The nanobody covered a patch of loops and short helical stretches on a thioredoxin family protein from Bacillota. The patch included a cysteine-proline-tyrosine-cysteine motif, a run of tyrosines and an acidic flank.

Target sequence: MKEITYFYLKGCPYCRKADVLIERLIGENPHFADIPITKIEESENPEIAESYDYYYVPCLWIGQEKLHEGAPTKEQMRKALERALEE

Starting nanobody: DVQLVESGGGSVQAGGSLRLSCAASGKVFRLYMMGWFRQAPGKEREGVAAGFRKFPDTYYADSVKGRFTVSLDNAENTVYLQMNSLKPEDTALYYCAAGKYLSYEILEPYVYDYWGQGTQVTVSS

Predicted structure:
């Protein structure tokens, strides 16, 4: 499985929604719990955040492959988690 | 470290339209909010329209909803205000503002760190 890099901003309601959706999806499929997710608060880590090509948070990556950018839906978060489980 | 330059002000008759632009330069990556404020003579500066750079939400004062549209161009570090169906009450000095910190009090002047010099909008009856 692959590691997800997840950029967020403290206080962003869509980032909070992404967190809730991911937790819900893990409850529905325990295999999602095995995915390593590195959460990076972009305002505290501007140099790291600037090395990725995005504008909106939440933003999810596997390496340099963008999985999601912006306001999330449950299906979008499911697809991102499923992508991390692929070989 | 951040400079804001407004343009697009002018005089129009009631019912007319104007489009304001504000270009940001300098350390623009750290700007999380951009928006428009206005101040008429004898009145306090008030929020008109603003948005977040890191997610697409926009907010408007009740007095301008349905008539004004704020938009942000992150690639050009520019915020726009499309003003339609202008009224004499919209006459004011319009300021561009940008903030370094995320706040949901986005139409309150005190949450903004950088300000332009302002551009005059005059609407005649």
């Amino acid at each position: 499985m692959k590691e997800i890099t997840y950029f967020y901003l403290k206080g962003c309601p869509y980032c909070r929604k992404a967190d809730v959706l991911i937790e819900r999806l893990i409850g529905e499929n325990p295999h999602f719990a095995d995915i390593p997710i590195t959460k990076i608060e972009e305002s505290e880590n501007p140099e790291i955040a600037e090395s990725y090509d995005y504008y909106y948070v939440p933003c999810l990556w596997i390496g340099q492959e963008k999985l999601h950018e912006g306001a999330p839906t449950k299906e979008q978060m499911r697809k991102a988690l499923e992508r991390a489980l692929e070989e | 470290d951040v400079q804001l330059v407004e343009s697009g002000g002018g005089s129009v008759q009631a019912g007319g339209s104007l489009r304001l632009s504000c270009a940001a330069s300098g350390k623009v990556f750290r700007l999380y909010m951009m928006g428009w404020f206005r101040q008429a003579p004898g009145k306090e500066r008030e929020g008109v329209a603003a948005g977040f750079r890191k997610f697409p939400d926009t907010y408007y004062a009740d007095s301008v909803k349905g008539r004004f549209t704020v938009s942000l161009d992150n690639a050009e570090n520019t915020v726009y205000l499309q003003m339609n169906s202008l009224k004499p009450e919209d006459t004011a000095l319009y300021y561009c503002a940008a903030g370094k910190y995320l706040s949901y009090e986005i139409l309150e002047p005190y949450v903004y760190d950088y300000w332009g010099q302002g551009t005059q909008v005059t609407v005649s009856s």

All structures and binding effects described here were computed, and none was measured in a laboratory. Numbering runs sequentially along each chain rather than following an antibody scheme.

At the start, the binder's CDR1 placed F29 against target P46, A49 and E50, and Y32 against target L9 and S43. In CDR2, K54 reached target L9, E42, Y55 and V57, while F55 and D57 met the cysteine motif. Framework N74 touched target Y55, and CDR3's L102 touched target L9. Every change named below was made in the binder.

## Design 1: Y101R

With Y101R, the predicted complex seemed more tightly bound. Neither tyrosine nor arginine at this CDR3 position made a steady contact with the target, so the contacts did not explain the gain. This design became the running best.

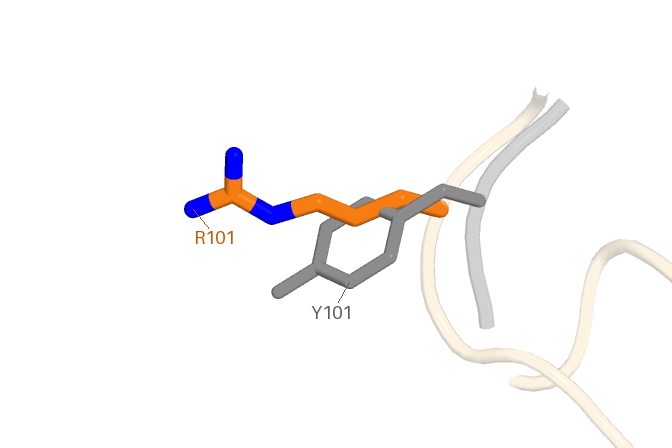
Y101R, with no target residue close enough to draw; in the close-ups, old side chains are gray, new ones orange and target residues blue. In every panel, a dashed line is a polar contact in that particular model; the text counts only contacts that most of the models share.

## Design 2: L102V

The L102V mutant looked like a step backward in predicted binding. In CDR3, leucine had grazed target L9, K10 and G11. The shorter valine no longer reached G11, although binder Y104 now rested against it. Leucine's length may have suited this edge better, and it stayed.

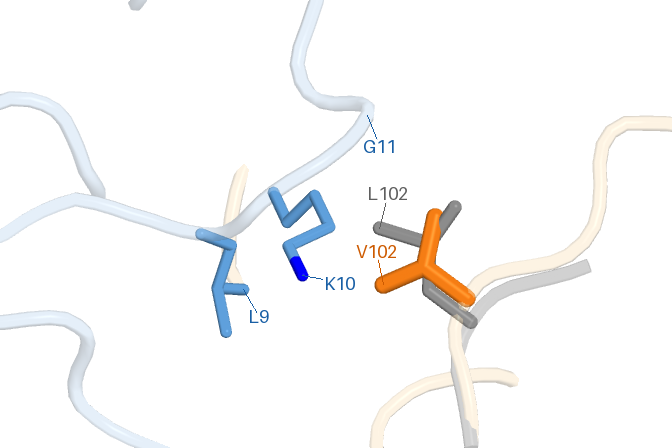
L102V beside target L9, K10 and G11.

## Design 3: F29Y/Y104D

The computed effect of F29Y/Y104D on binding was strongly detrimental. Binder F29 had lain against target P46, A49 and E50, and Y104 had hydrogen-bonded to the backbone of target G11. The variant could not be placed reliably, and this design alone could not separate the two changes. Both were dropped.

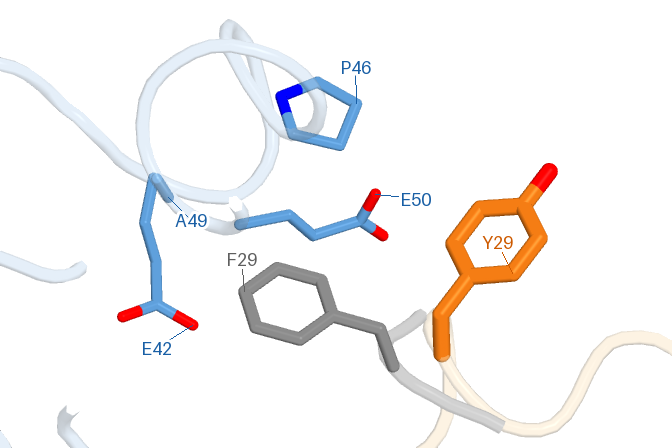
F29Y with target E42, P46, A49 and E50.

## Design 4: R53K

The predicted grip of the R53K variant neither tightened nor loosened. Both basic side chains at this CDR2 position only brushed target Y55 and Y56. Binder K54 lost its hydrogen bond to the target Y55 backbone, at no evident overall cost. Arginine was retained.

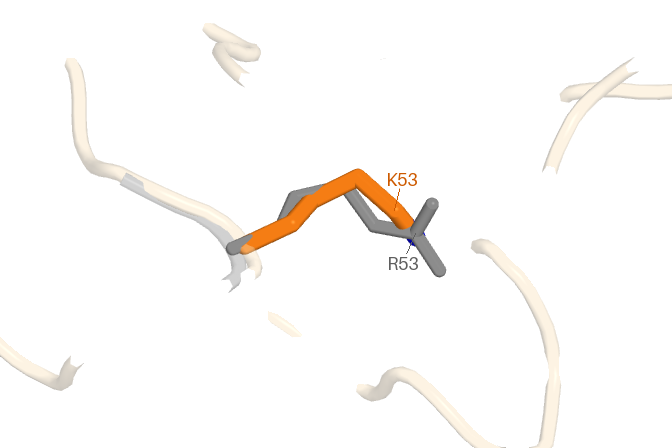
R53K, with no target residue near enough to show.

## Design 5: Y104D

The modelled interaction of the Y104D variant lost much strength against the running best. Tyrosine's hydrogen bond to the target G11 backbone disappeared, and aspartate made no steady contact. Aspartate is shorter and cannot normally donate a hydrogen bond, so it was probably a poor substitute. Y104 stayed.

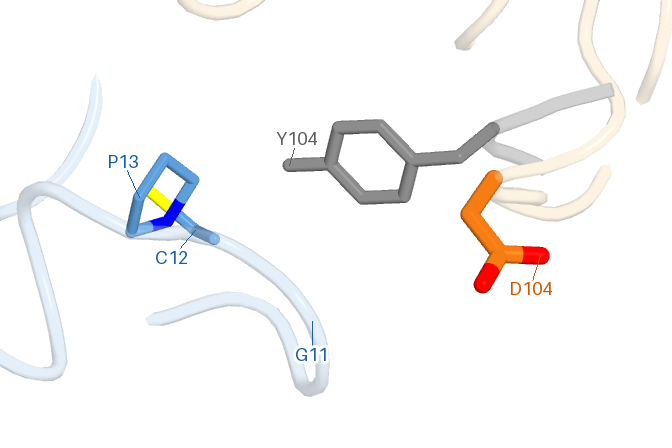
Y104D near target G11, C12 and P13.

## Design 6: Y32K/F55W

With the running best as the baseline, Y32K/F55W raised predicted affinity. Binder Y32 had contacted target L9 and S43 and hydrogen-bonded to E42. Lysine gave up S43 but kept L9 and formed a salt bridge with E42. Tryptophan covered target C12, P13 and Y14 as phenylalanine had, with a broader ring. Charge pairing, extra surface or both may have helped, and the two changes were carried forward together.

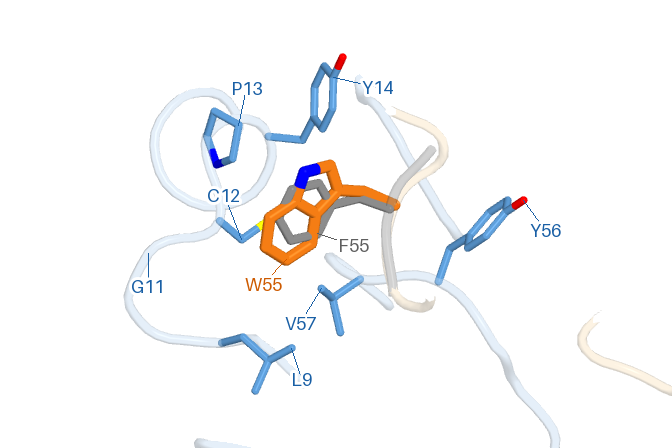
F55W among target L9, G11, C12, P13, Y14, Y56 and V57.

## Design 7: V28T/W55F

With V28T/W55F, the modelled complex seemed far more loosely bound, and no dependable pose emerged. Binder V28 in CDR1 had made no steady contact, whereas W55 had covered target C12, P13 and Y14. The smaller ring was a tempting explanation, but phenylalanine had served in earlier designs and threonine's part was unknown. Neither change was kept.

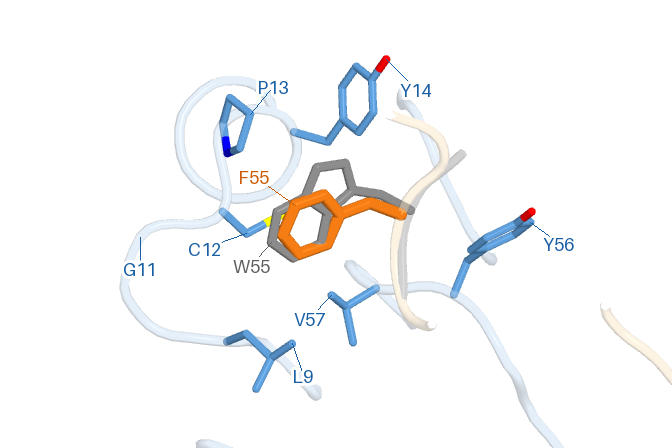
W55F among target L9, G11, C12, P13, Y14, Y56 and V57.

## Design 8: L102Y

In the prediction, the L102Y mutant looked like a large step backward. Leucine had only skimmed target L9 and K10, yet with tyrosine the binder's placement became uncertain. Together with the valine result, this suggested a position sensitive to size and shape despite its light contacts. Leucine remained.

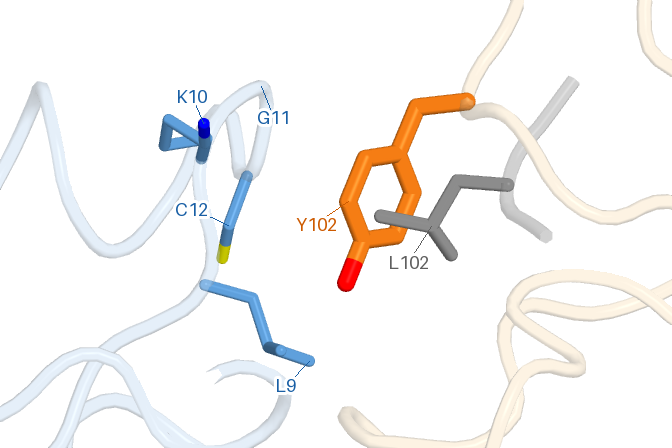
L102Y beside target L9, K10, G11 and C12.

## Design 9: D57M

The predicted effect of D57M on binding was detrimental. Aspartate had both leaned on target Y14 and hydrogen-bonded to it. Methionine touched Y14 and P13 but lost the bond, and binder K54 no longer packed against target E42. Added nonpolar contact apparently did not replace the polar one, so D57 stayed.

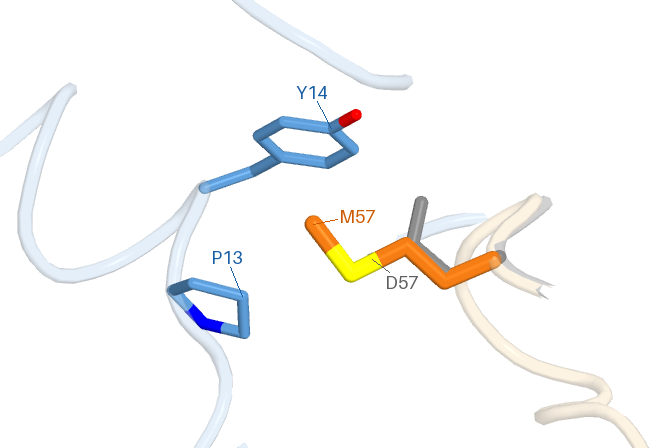
D57M next to target P13 and Y14.

## Design 10: F29Y/R53K

The computed grip of the F29Y/R53K variant loosened sharply. Binder Y29 merely grazed target E50, losing P46 and A49, while K53 brushed target Y56 but no longer Y55. Binder K54 also lost its packing against target E42. Since R53K alone had been neutral, suspicion fell on F29Y. The pair was discarded.

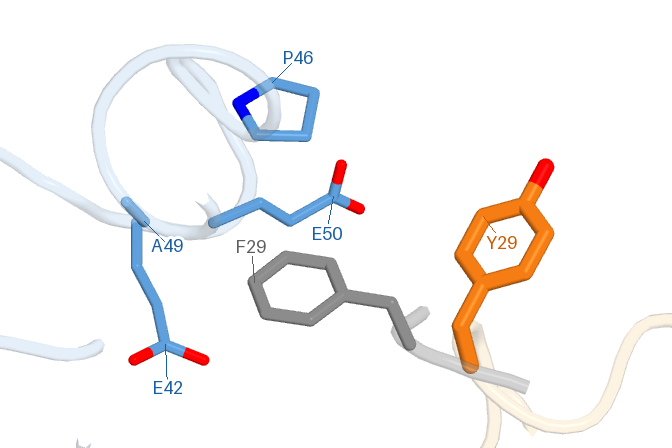
F29Y, from the double variant, with target E42, P46, A49 and E50.

## Design 11: F29Y

The predicted interaction of the F29Y variant was far weaker than that of the running best. Again the ring left target P46 and A49 and only skimmed E50, and binder K54 stopped packing against target E42. One added hydroxyl was therefore enough, perhaps because it fitted poorly against the nonpolar faces of proline and alanine. F29 stayed.

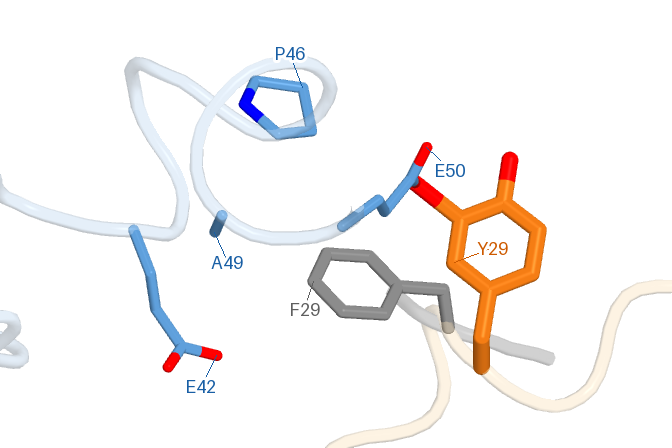
F29Y alone, with target E42, P46, A49 and E50.

## Design 12: P56I

Relative to the running best, P56I kept predicted affinity at baseline. Proline at this CDR2 position had lightly touched target Y14 and Y56, while isoleucine sat more firmly against Y56 alone. The trade brought no clear benefit, and proline was retained.

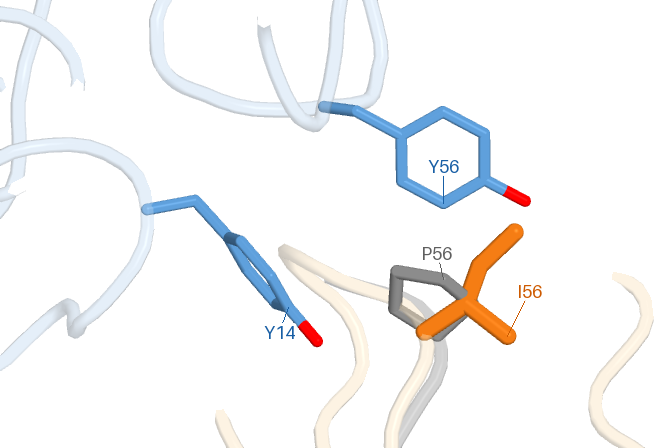
P56I with target Y14 and Y56.

## Design 13: F29D/K54L

With F29D/K54L, the predicted complex seemed much more loosely bound and lacked a trustworthy pose. Binder K54 had packed against target L9 and E42, formed a salt bridge with E42, and hydrogen-bonded to the backbones of target Y55 and V57. Leucine could not supply that charge, while aspartate replaced the F29 ring with an acid where target E50 had been a neighbour. Either could have hurt, and both were dropped.

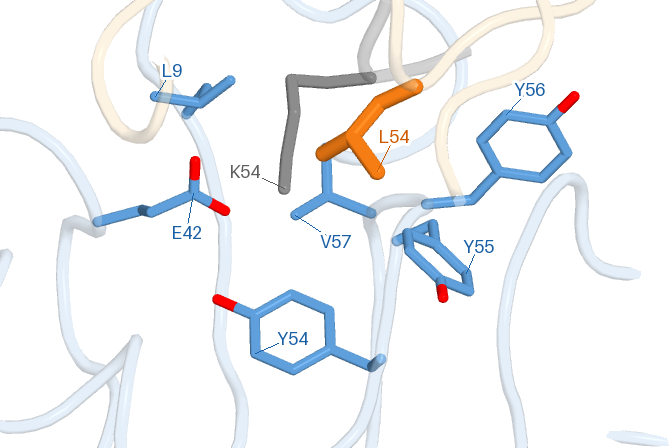
K54L, with the variant laid onto the earlier design's pose, among target L9, E42, Y54, Y55, Y56 and V57.

## Design 14: F29P/K32T

The F29P/K32T mutant looked like a step backward in computed binding. Neither new residue held a steady contact, so both the F29 packing and the K32 contacts with target L9 and E42 vanished. Binder R30 picked up a salt bridge to E42, while K54 lost its packing there. The replacement bridge apparently did not cover the combined losses, and the running best stood.

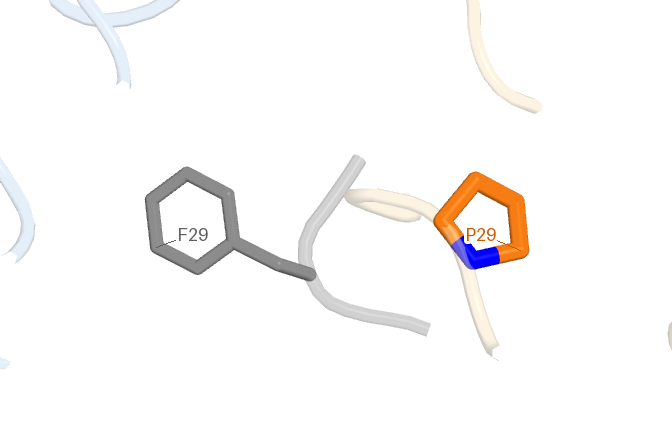
F29P, with the old binder laid onto the new pose and no target residue close enough to draw.

## Design 15: W55Y

The modelled effect of W55Y on binding was severely detrimental. Tryptophan had lain over target C12, P13 and Y14, but the tyrosine variant could not be positioned with confidence. Aromatic character alone was apparently insufficient, perhaps because ring shape or the hydroxyl mattered. W55 stayed.

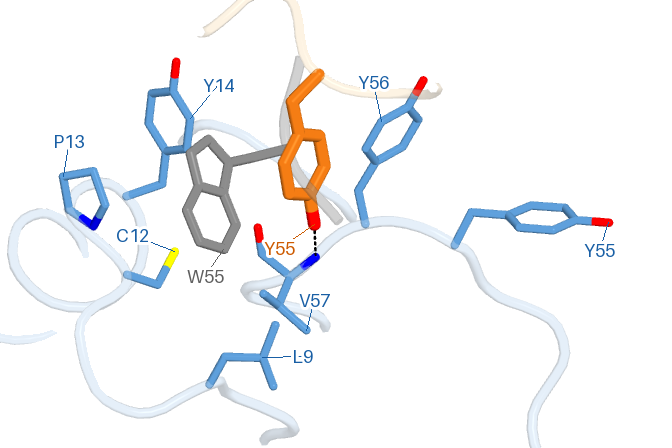
W55Y among target L9, C12, P13, Y14, Y55, Y56 and V57.

## Design 16: D57W

The predicted grip of the D57W variant loosened greatly, leaving no reliable arrangement to inspect. Like methionine, tryptophan removed the carboxylate that had hydrogen-bonded to target Y14, and its bulk may have added a further cost. Aspartate was kept.

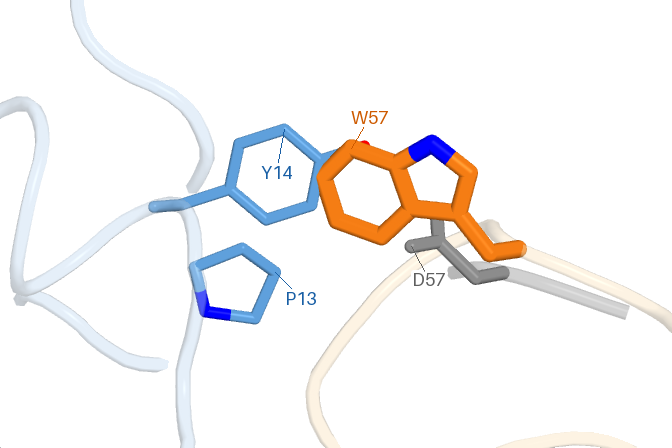
D57W, with the variant laid onto the earlier design's pose, near target P13 and Y14.

## Design 17: R53T

The computed interaction of the R53T variant gained strength over the running best. Threonine, like arginine, only brushed target Y55 and Y56, but binder P56 now settled against target Y56. The benefit may have been indirect, through the way CDR2 sat. This design became the running best.

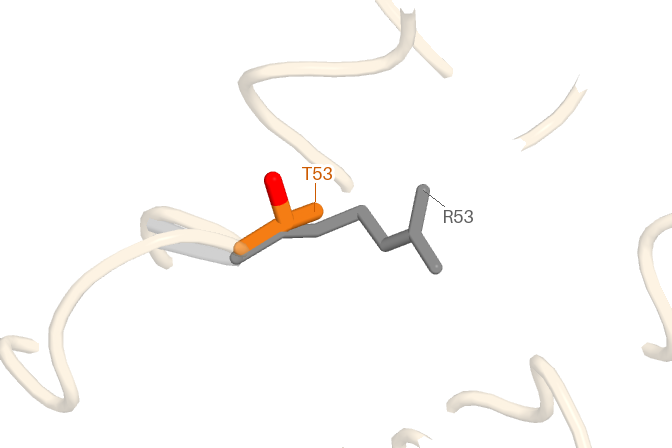
R53T, with no target residue near enough to show.

## Design 18: T53P

Against the running best, T53P lowered predicted affinity. The faint contacts with target Y55 and Y56 persisted, but binder P56 lost its packing against target Y56, while binder R30 gained a salt bridge to target E47. Proline restricts the backbone and may have disturbed the loop shape that threonine allowed. T53 stayed.

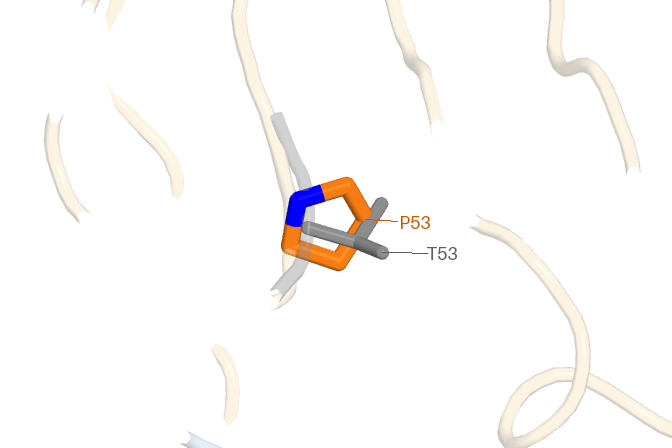
T53P, with no target residue close enough to draw.

## Design 19: F29S

With F29S, the modelled complex seemed more loosely bound. In the running best, binder F29 lay against target E42, A49 and E50. Serine offered only a hydrogen bond to E50, and binder R30 added a salt bridge to the same residue. These polar gains apparently did not replace the ring's packing, so phenylalanine remained.

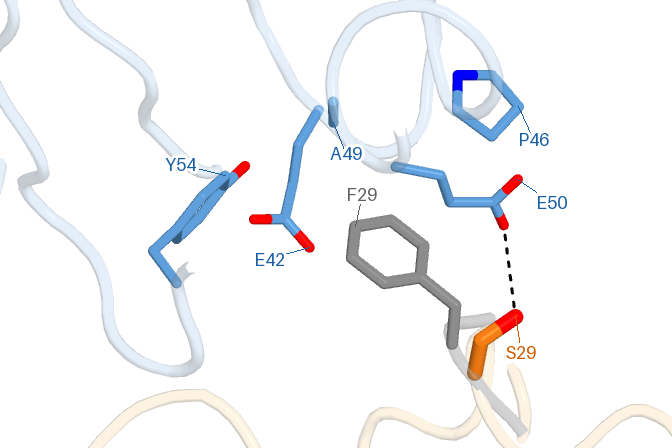
F29S with target E42, P46, A49, E50 and Y54.

## What the target wanted from a binder

The best design overall was design 17, carrying Y32K/R53T/F55W/Y101R. It was predicted to bind far better than the starting nanobody, with a confidently modelled interface.

Final sequence: DVQLVESGGGSVQAGGSLRLSCAASGKVFRLKMMGWFRQAPGKEREGVAAGFTKWPDTYYADSVKGRFTVSLDNAENTVYLQMNSLKPEDTALYYCAAGKRLSYEILEPYVYDYWGQGTQVTVSS

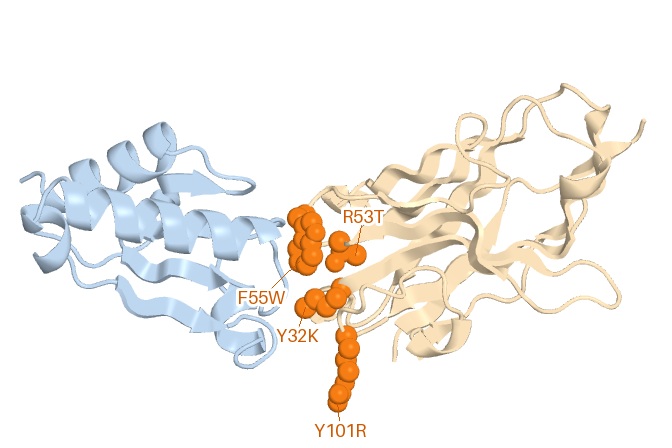
The final complex, with the target pale blue, the binder pale orange and side chains that differ from the start as orange spheres.

On the acidic flank, the predictions favored phenylalanine at binder position 29 and lysines at 32 and 54, both paired with target E42. Over the cysteine motif, they favored tryptophan at 55, with aspartate at 57 hydrogen-bonding to target Y14. K32 and W55 were gained only as a pair, and K54 was never changed alone, so their separate contributions remained uncertain.

Around the edges, the predictions favored tyrosine at binder position 104 for its bond to the target G11 backbone, leucine at 102, threonine at 53 and, for reasons the contacts did not reveal, arginine at 101. Binder position 56 accepted proline or isoleucine against target Y56.

The predictions argued against tyrosine at binder positions 29, 55 and 102, serine at 29, valine at 102, proline at 53, aspartate at 104 and large nonpolar residues at 57. New salt bridges from binder R30 never made up for lost packing.